User: The target is a bacterial CoA-binding domain-containing protein: MGKKISNMNILFNLKSVAVIGASENEAKLGFHVMKSLTKGGFPGKIIPINPGSKEIMGLKTFPSIAELSYDIDLAIIVLPAKMVPAIFEECLTKGVKGIVLITAGFKEIDDPRGAELHQQLSKIVNKPHVPVMALIPLV

The starting design is a 65-residue minibinder: MSEEEREEWRRKVVRMFETHDKIFGDMFEEVMESFFRIMGGRFSEEERRIMREEYREYLEERRRR

A model of the two together, with the target as the first chain:
Amino acid sequence: MGKKISNMNILFNLKSVAVIGASENEAKLGFHVMKSLTKGGFPGKIIPINPGSKEIMGLKTFPSIAELSYDIDLAIIVLPAKMVPAIFEECLTKGVKGIVLITAGFKEIDDPRGAELHQQLSKIVNKPHVPVMALIPLV
Amino acid sequence: MSEEEREEWRRKVVRMFETHDKIFGDMFEEVMESFFRIMGGRFSEEERRIMREEYREYLEERRRR
């Protein structure tokens, strides 16, 4: 019990956040996550991840978290559901301390592949050693 | 847990809510409710009870803003 609490203490004192799917397109959720981080007074390091951009909201942007030379406490994945499994594995390889998944297209009634993907991701997040802190399936 | 340990846990938990509120803004409640579902088993029953009490208090204060 104490060892589990010690390993999780970093999640109570986050110093860095990577936003995978960061965007300057106001129609994208990655824009709103970046806006909240940059305007909300988060005092730690904010790292936008987007292969198509060099800079987002005045912050140097990287094409992947694998290219970062430093540790990441929290990775926020805000991407379409079909892209999430590969990005999730990349985060595990990087050794991020926590993951928040915010994703769309899981539970569309007319797309059985979305439901299958949701089931796959739910199995992954329920594994006891996986650092997923939250899963937000958007419609 | 001793009384001193409970108070330290309350402070950590409130700090966690404040930090995540800054990160997630309008999504804060959705993120925290998902966090409780996914991570709840990682905490003792007493720790979870305290977290839920503090969360309710935090939301009441947040609504007044």
């Amino acid at each position: 019990m104490g060892k589990k609490i010690s390993n999780m203490n970093i999640l109570f004192n986050l110093k860095s956040v990577a936003v995978i799917g960061a965007s300057e397109n106001e129609a994208k959720l990655g824009f709103h996550v970046m806006k909240s981080l940059t305007k909300g007074g988060f005092p730690g390091k904010i790292i936008p991840i987007n292969p198509g951009s060099k800079e987002i909201m005045g912050l140097k942007t990287f094409p992947s978290i694998a290219e970062l030379s430093y540790d990441i406490d929290l990775a926020i994945i805000v991407l379409p559901a079909k892209m999430v499994p590969a990005i999730f594995e990349e985060c595990l390889t990087k050794g991020v301390k926590g993951i928040v998944l915010i994703t769309a297209g899981f539970k569309e009634i007319d797309d059985p592949r979305g439901a299958e993907l949701h089931q796959q991701l739910s199995k992954i997040v329920n594994k006891p050693h996986v650092p997923v802190m939250a899963l937000i399936p958007l419609v | 847990m001793s009384e001193e340990e409970r108070e330290e846990w309350r402070r950590k938990v409130v700090r966690m809510f404040e930090t995540h509120d800054k990160i997630f803004g309008d999504m804060f409640e959705e993120v925290m409710e998902s966090f409780f579902r996914i991570m709840g088993g990682r905490f003792s029953e007493e720790e979870r009870r305290i977290m839920r009490e503090e969360y309710r208090e935090y939301l009441e204060e947040r609504r007044r803003r």

Where do they meet?

Model: The binder's first two helices cover a largely hydrophobic site, including the target's helical Met8, Phe12 and Leu37, its strand residues Ile76 and Val100, and its stretch from Val132 to Ile136. All structures and binding outcomes here are computed, with nothing measured.

User: What do F43Y and E47P do?

Model: Predicted binding is reduced. Tyr43 still touches target Met8, but binder Gly25 loses its hydrogen bond to target Ser36. Pro47 makes no lasting contact and may disturb the binder's third helix.

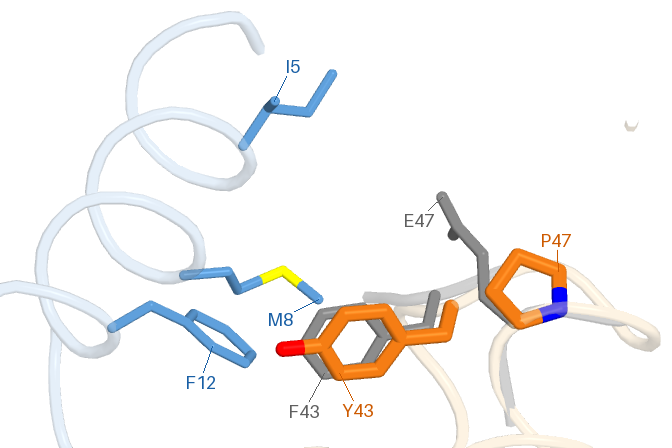
F43Y and E47P near target Met8 and Phe12, with old side chains gray, new ones orange and target residues blue. These views use one predicted model apiece and draw its polar contacts as dashes; the discussion ignores those that don't recur across predictions.

User: And S34K with F35M?

Model: The modelled interface deteriorates. Met35 keeps target Met133 and adds Leu11, but Lys34 lacks serine's hydrogen bond to the target's Leu135 backbone, a plausible cost.

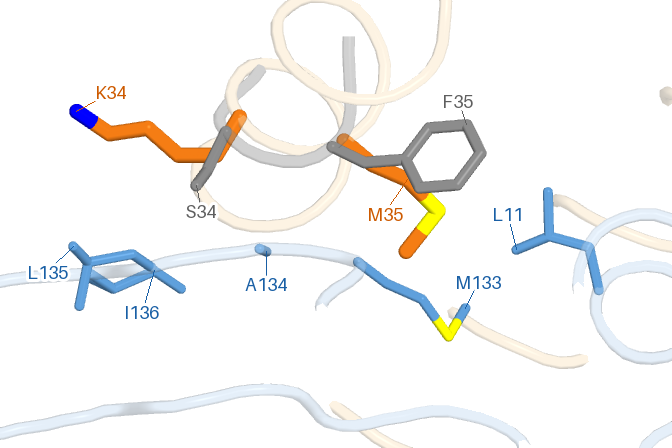
S34K and F35M beside target Leu11, Met133 and Leu135.

User: What about F35V with F43Y?

Model: Predicted binding is essentially unchanged. Val35 trades target Met133 for Leu11, and Tyr43 stays against target Met8. A smaller hydrophobe seems tolerable at 35, and proline becomes the likelier earlier culprit.

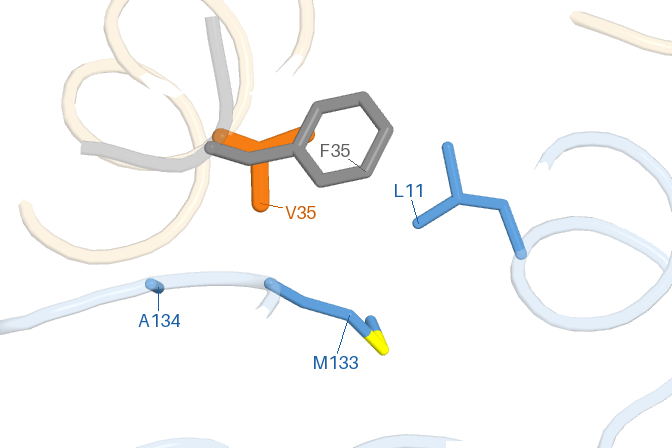
F35V near target Leu11 and Met133.

User: T19I and S34V?

Model: Predicted binding is sharply reduced, with no reliable placement of the binder. Thr19 lay against target Leu14 and Phe42, while Ser34 bonded to target Leu135. Valine has no polar group and suits helices poorly, though either substitution could be responsible.

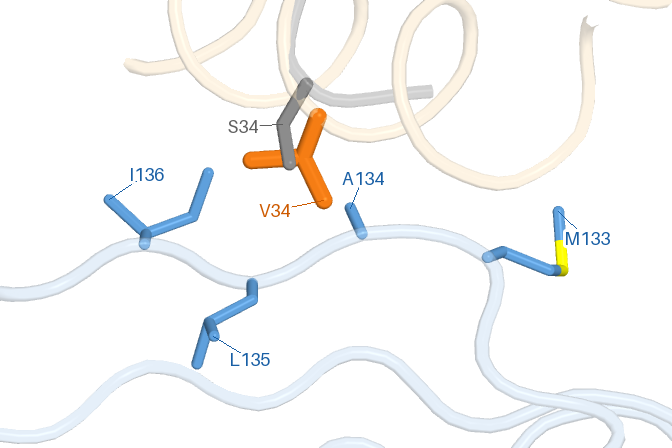
S34V overlaid on the baseline pose near target Ala134 and Leu135.

User: M16I and S34F?

Model: The modelled interface deteriorates badly, leaving the pose uncertain. Rigid phenylalanine may fit poorly against the target strand at Leu135, and branched isoleucine may not reproduce Met16's contact with target Phe12.

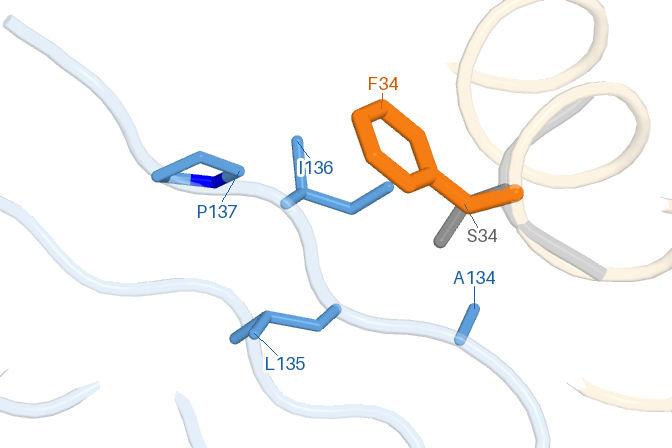
S34F overlaid on the baseline pose near target Leu135 and Ile136.

User: How does F24R with F35A fare?

Model: Predicted binding is greatly reduced, and no dependable pose emerges. Phe24 covered target Ile76 and Val100, and Phe35 covered target Met133. Burying a charge while removing hydrophobic bulk probably undermines the core.

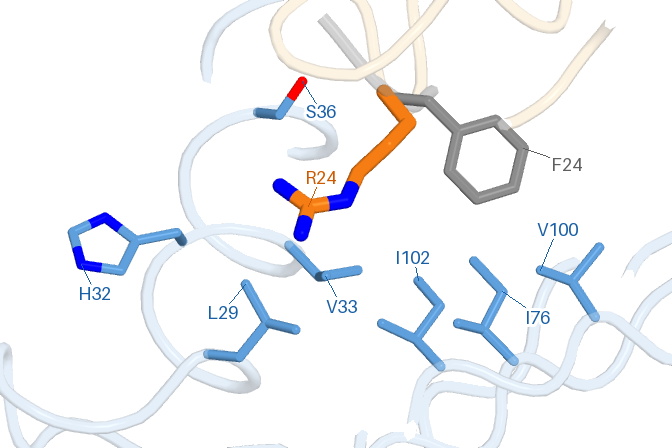
F24R overlaid on the baseline pose near target Ile76 and Val100.

User: H20M, I23K and M39V together?

Model: The modelled interface deteriorates severely, with no trustworthy arrangement. Lysine puts a charge where Ile23 met target Leu37 and Phe42. Losing Met39's reach to target Met8 and Met133, or His20's light contacts, could also matter.

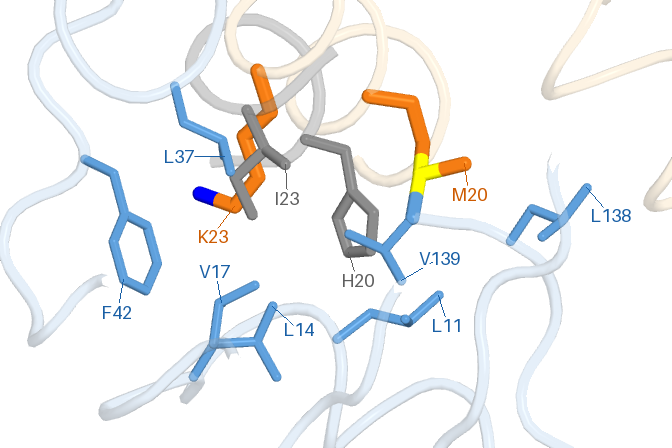
I23K and H20M near target Leu14, Leu37 and Phe42.

User: M16F and E30R?

Model: Predicted binding is improved, and this variant becomes the baseline. Phe16 keeps target Phe12 and adds Leu11 and Met133, while Arg30 rests on target Ile136, which glutamate only grazed. Broader hydrophobic coverage may explain the gain, though neither substitution is isolated.

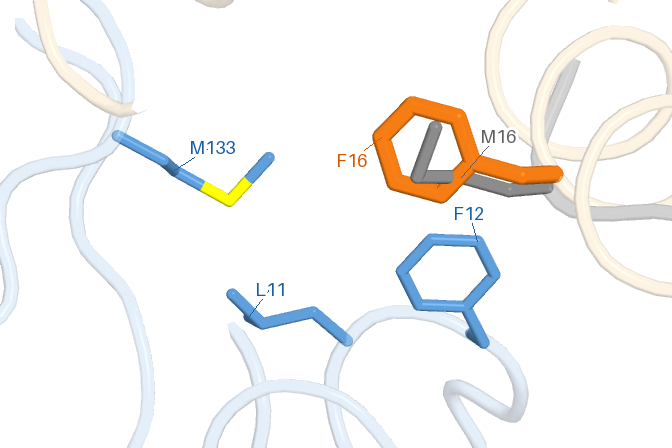
M16F beside target Leu11, Phe12 and Met133.

User: What happens with I38M, R42I and F43Y?

Model: Predicted binding is heavily reduced, and the docking becomes unreliable. Ile38 lay along target Val132 through Leu135, Arg42 brushed target Met8, and Phe43 touched target Met8 and Phe12. Tyr43 was tolerated before, which points tentatively to the other substitutions.

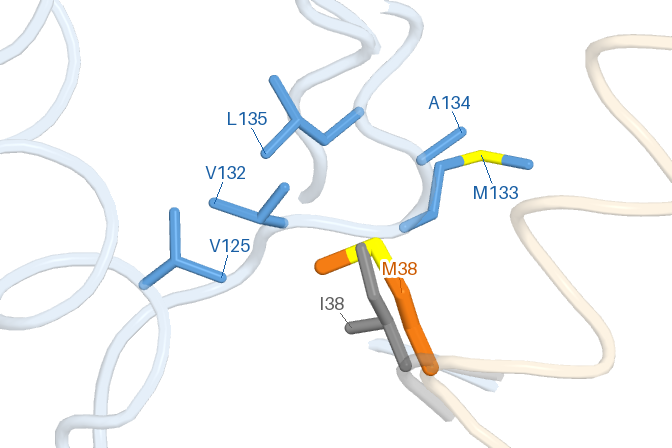
I38M near target Val132 through Leu135.

User: I23V, M39F and R42F?

Model: The modelled interface deteriorates drastically, without a settled pose. Valine shortens Ile23's reach toward target Leu37 and Phe42, while two new rings enter the area around target Met8. Their effects cannot be separated.

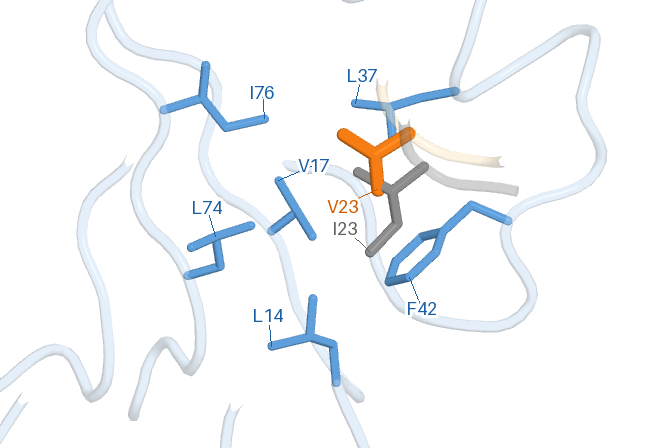
I23V near target Leu37 and Phe42.

User: E7R, R30E and R42Y?

Model: Predicted binding is about the same, so the baseline stays. Arg7 has no steady partner, Glu30 still touches target Ile136, and Tyr42 gains target Ile5. This suggests Phe16 supplied most of the earlier improvement.

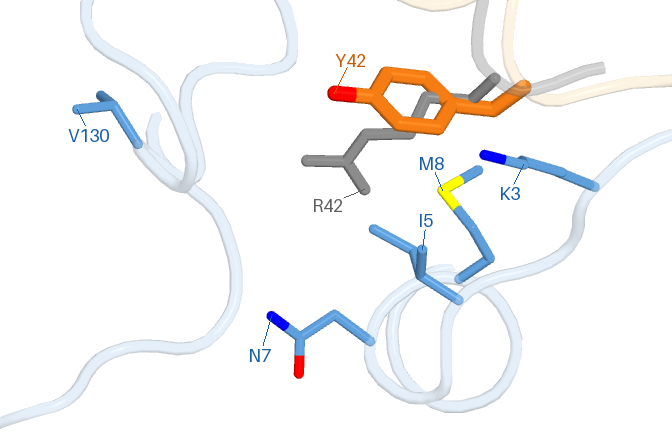
R42Y near target Ile5 and Met8.

User: I23T with R37W?

Model: Predicted binding is strongly reduced, with no convincing pose. Threonine brings a hydroxyl to hydrophobic target Leu37 and Phe42. Arg37 only skimmed target Leu135, although tryptophan's bulk could interfere there.

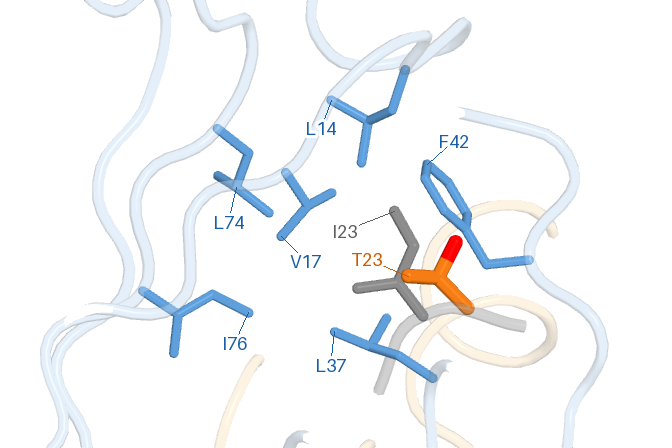
I23T near target Leu14, Leu37 and Phe42.

User: I38R and S44D?

Model: The modelled interface improves, and both are carried forward. Arg38 keeps isoleucine's packing on target Val132 and Ala134 while hydrogen-bonding to target Asn126 and the Val125 and Val132 backbones. Asp44 has no lasting contact, so arginine's long stem and polar tip are the likelier cause.

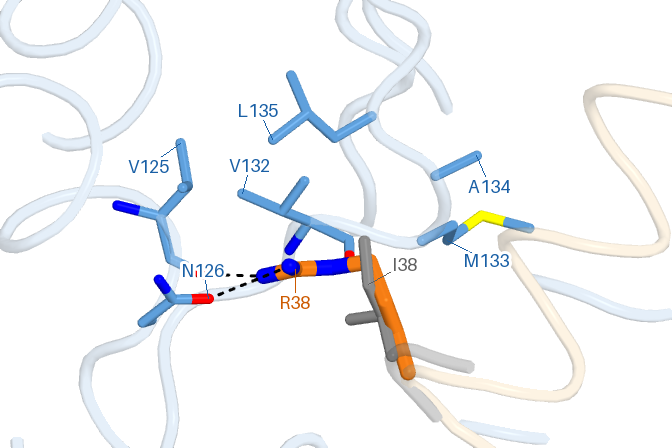
I38R beside target Val125, Asn126 and Val132.

User: R30H, R42F and F43L?

Model: Predicted binding is reduced. In this baseline Arg30 bonds to the target's Pro137 backbone, which His30 does not, and Leu43 loses target Phe12. The binder's new Phe42 gains target Lys3, Lys4 and Ile5, apparently without compensating.

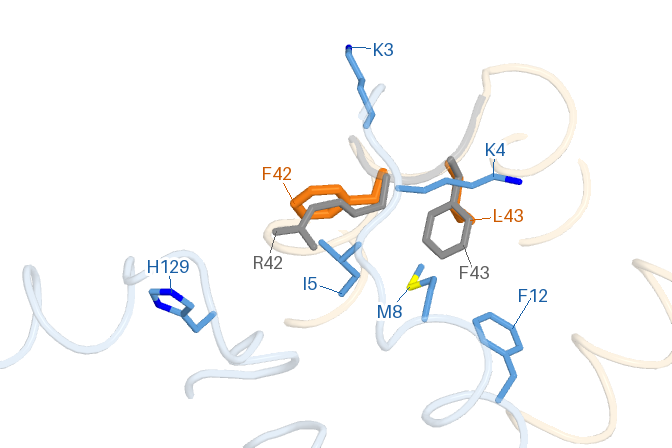
R42F and F43L near target Lys4, Ile5, Met8 and Phe12.

User: R30E with M39F?

Model: The modelled interface deteriorates. Phe39 adds target Pro131 and Val132 to methionine's contacts, but Glu30 loses the bond to target Pro137 and most contact with Ile136. Arg30 lacked that bond when R30E was tolerated, which may explain the difference.

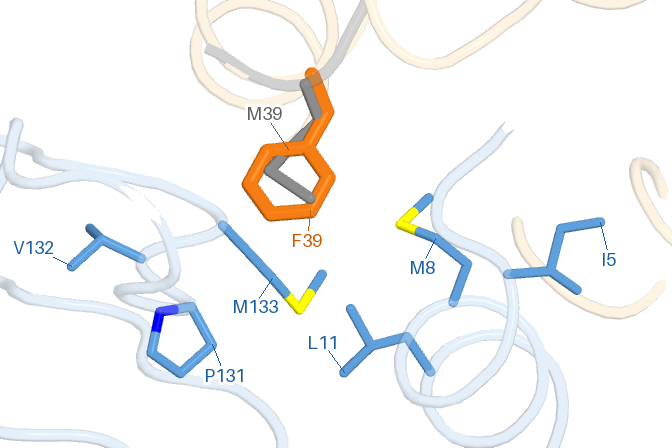
M39F near target Met8, Pro131 and Met133.

User: H20Y, S34Q and M39F?

Model: Predicted binding is improved, making this the baseline. Tyr20 keeps target Met133, adds Leu14 and bonds to the Leu11 backbone. Gln34 preserves serine's bond to target Leu135 and also packs against that residue. Phe39 again spans target Met8 and Pro131 through Met133, and the binder's Phe35 gains a backbone hydrogen bond with target Met133. Credit belongs to the combination.

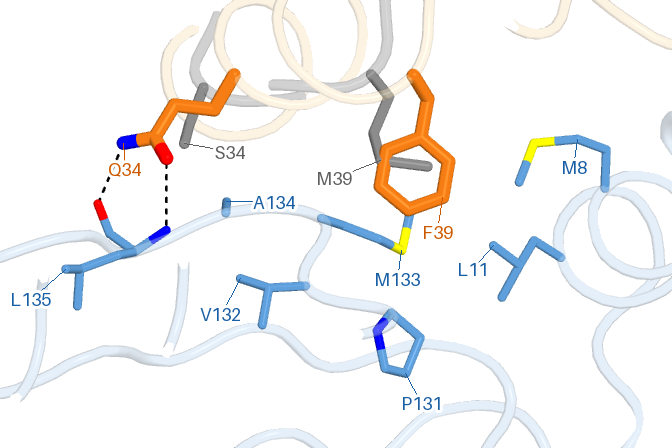
M39F and S34Q beside target Met8, Met133 and Leu135.

User: F16L and R38K?

Model: Predicted binding is reduced. Leu16 retains target Phe12 but loses Leu11. Lys38 keeps the bond to target Val125 but loses Asn126 and the packing on Val132 and Met133. Leucine covers less surface, and lysine lacks arginine's broad hydrogen-bonding head, so both may contribute.

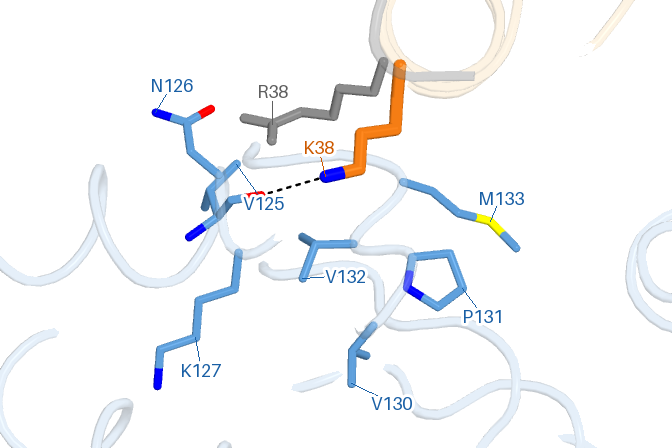
R38K near target Val125, Asn126 and Val132.

User: I23F with F35E?

Model: The modelled interface deteriorates markedly, and the binder's position becomes uncertain. Phe23 may crowd target Leu37, while Glu35 brings a charge to where Phe35 met target Met8 and Met133.

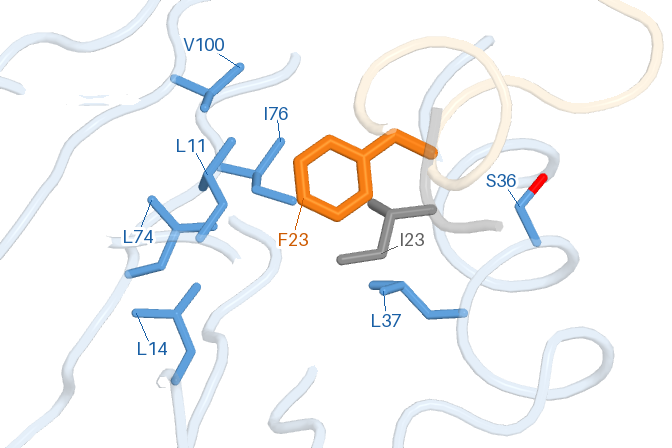
I23F near target Leu37 and Ile76.

User: T19S, R38N and E47Q?

Model: Predicted binding is reduced. Asn38 bonds to the target's Met133 backbone but seems too short for Val125 and Asn126. Ser19 and Gln47 give up only faint contacts, with target Leu14 and Ile5 respectively, so losing arginine probably matters most.

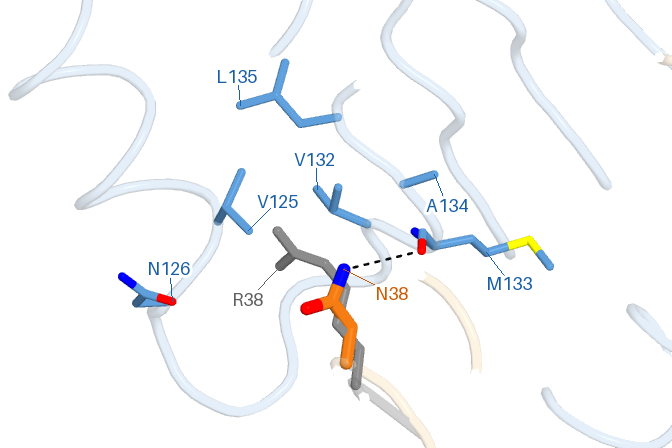
R38N near target Val125, Asn126 and Met133.

User: Which design is best overall?

Model: The one carrying M16F, H20Y, E30R, S34Q, I38R, M39F and S44D. Its predicted binding is greatly improved over the start, with a confidently modelled interface.

Its sequence is: MSEEEREEWRRKVVRFFETYDKIFGDMFERVMEQFFRRFGGRFDEEERRIMREEYREYLEERRRR

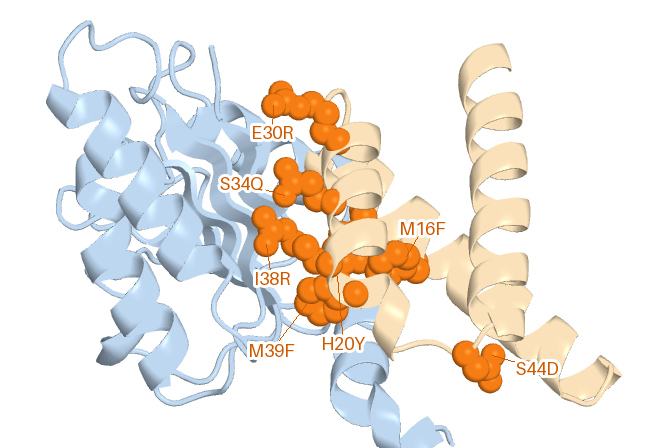
The final complex, with the target pale blue, the binder pale orange and changed side chains as orange spheres.

User: What does this target want from a binder?

Model: The predictions favor a hydrophobic core bordered by hydrogen bonds. The binder's Phe16, Phe35, Phe39 and Phe43 cover the target surface around Met8, Phe12 and Met133, although 35 can accept valine. Ile23 meets target Leu37, and Phe24, Met27 and Val31 cover the patch around target Val100, Ile102 and Ile136.

At the border, they favor side chains that both pack and bond to the target's backbone: Tyr20 to Leu11, Arg30 to Pro137, Gln34 to Leu135, and Arg38 to Val125, with a further bond to Asn126.

They disfavor charges at 23, 24 or 35, nonpolar replacements at 34, shorter substitutes for Arg38, and proline in the third helix. Every variant replacing Ile23 also fares far worse. These warnings remain inferences, because each substitution came with others.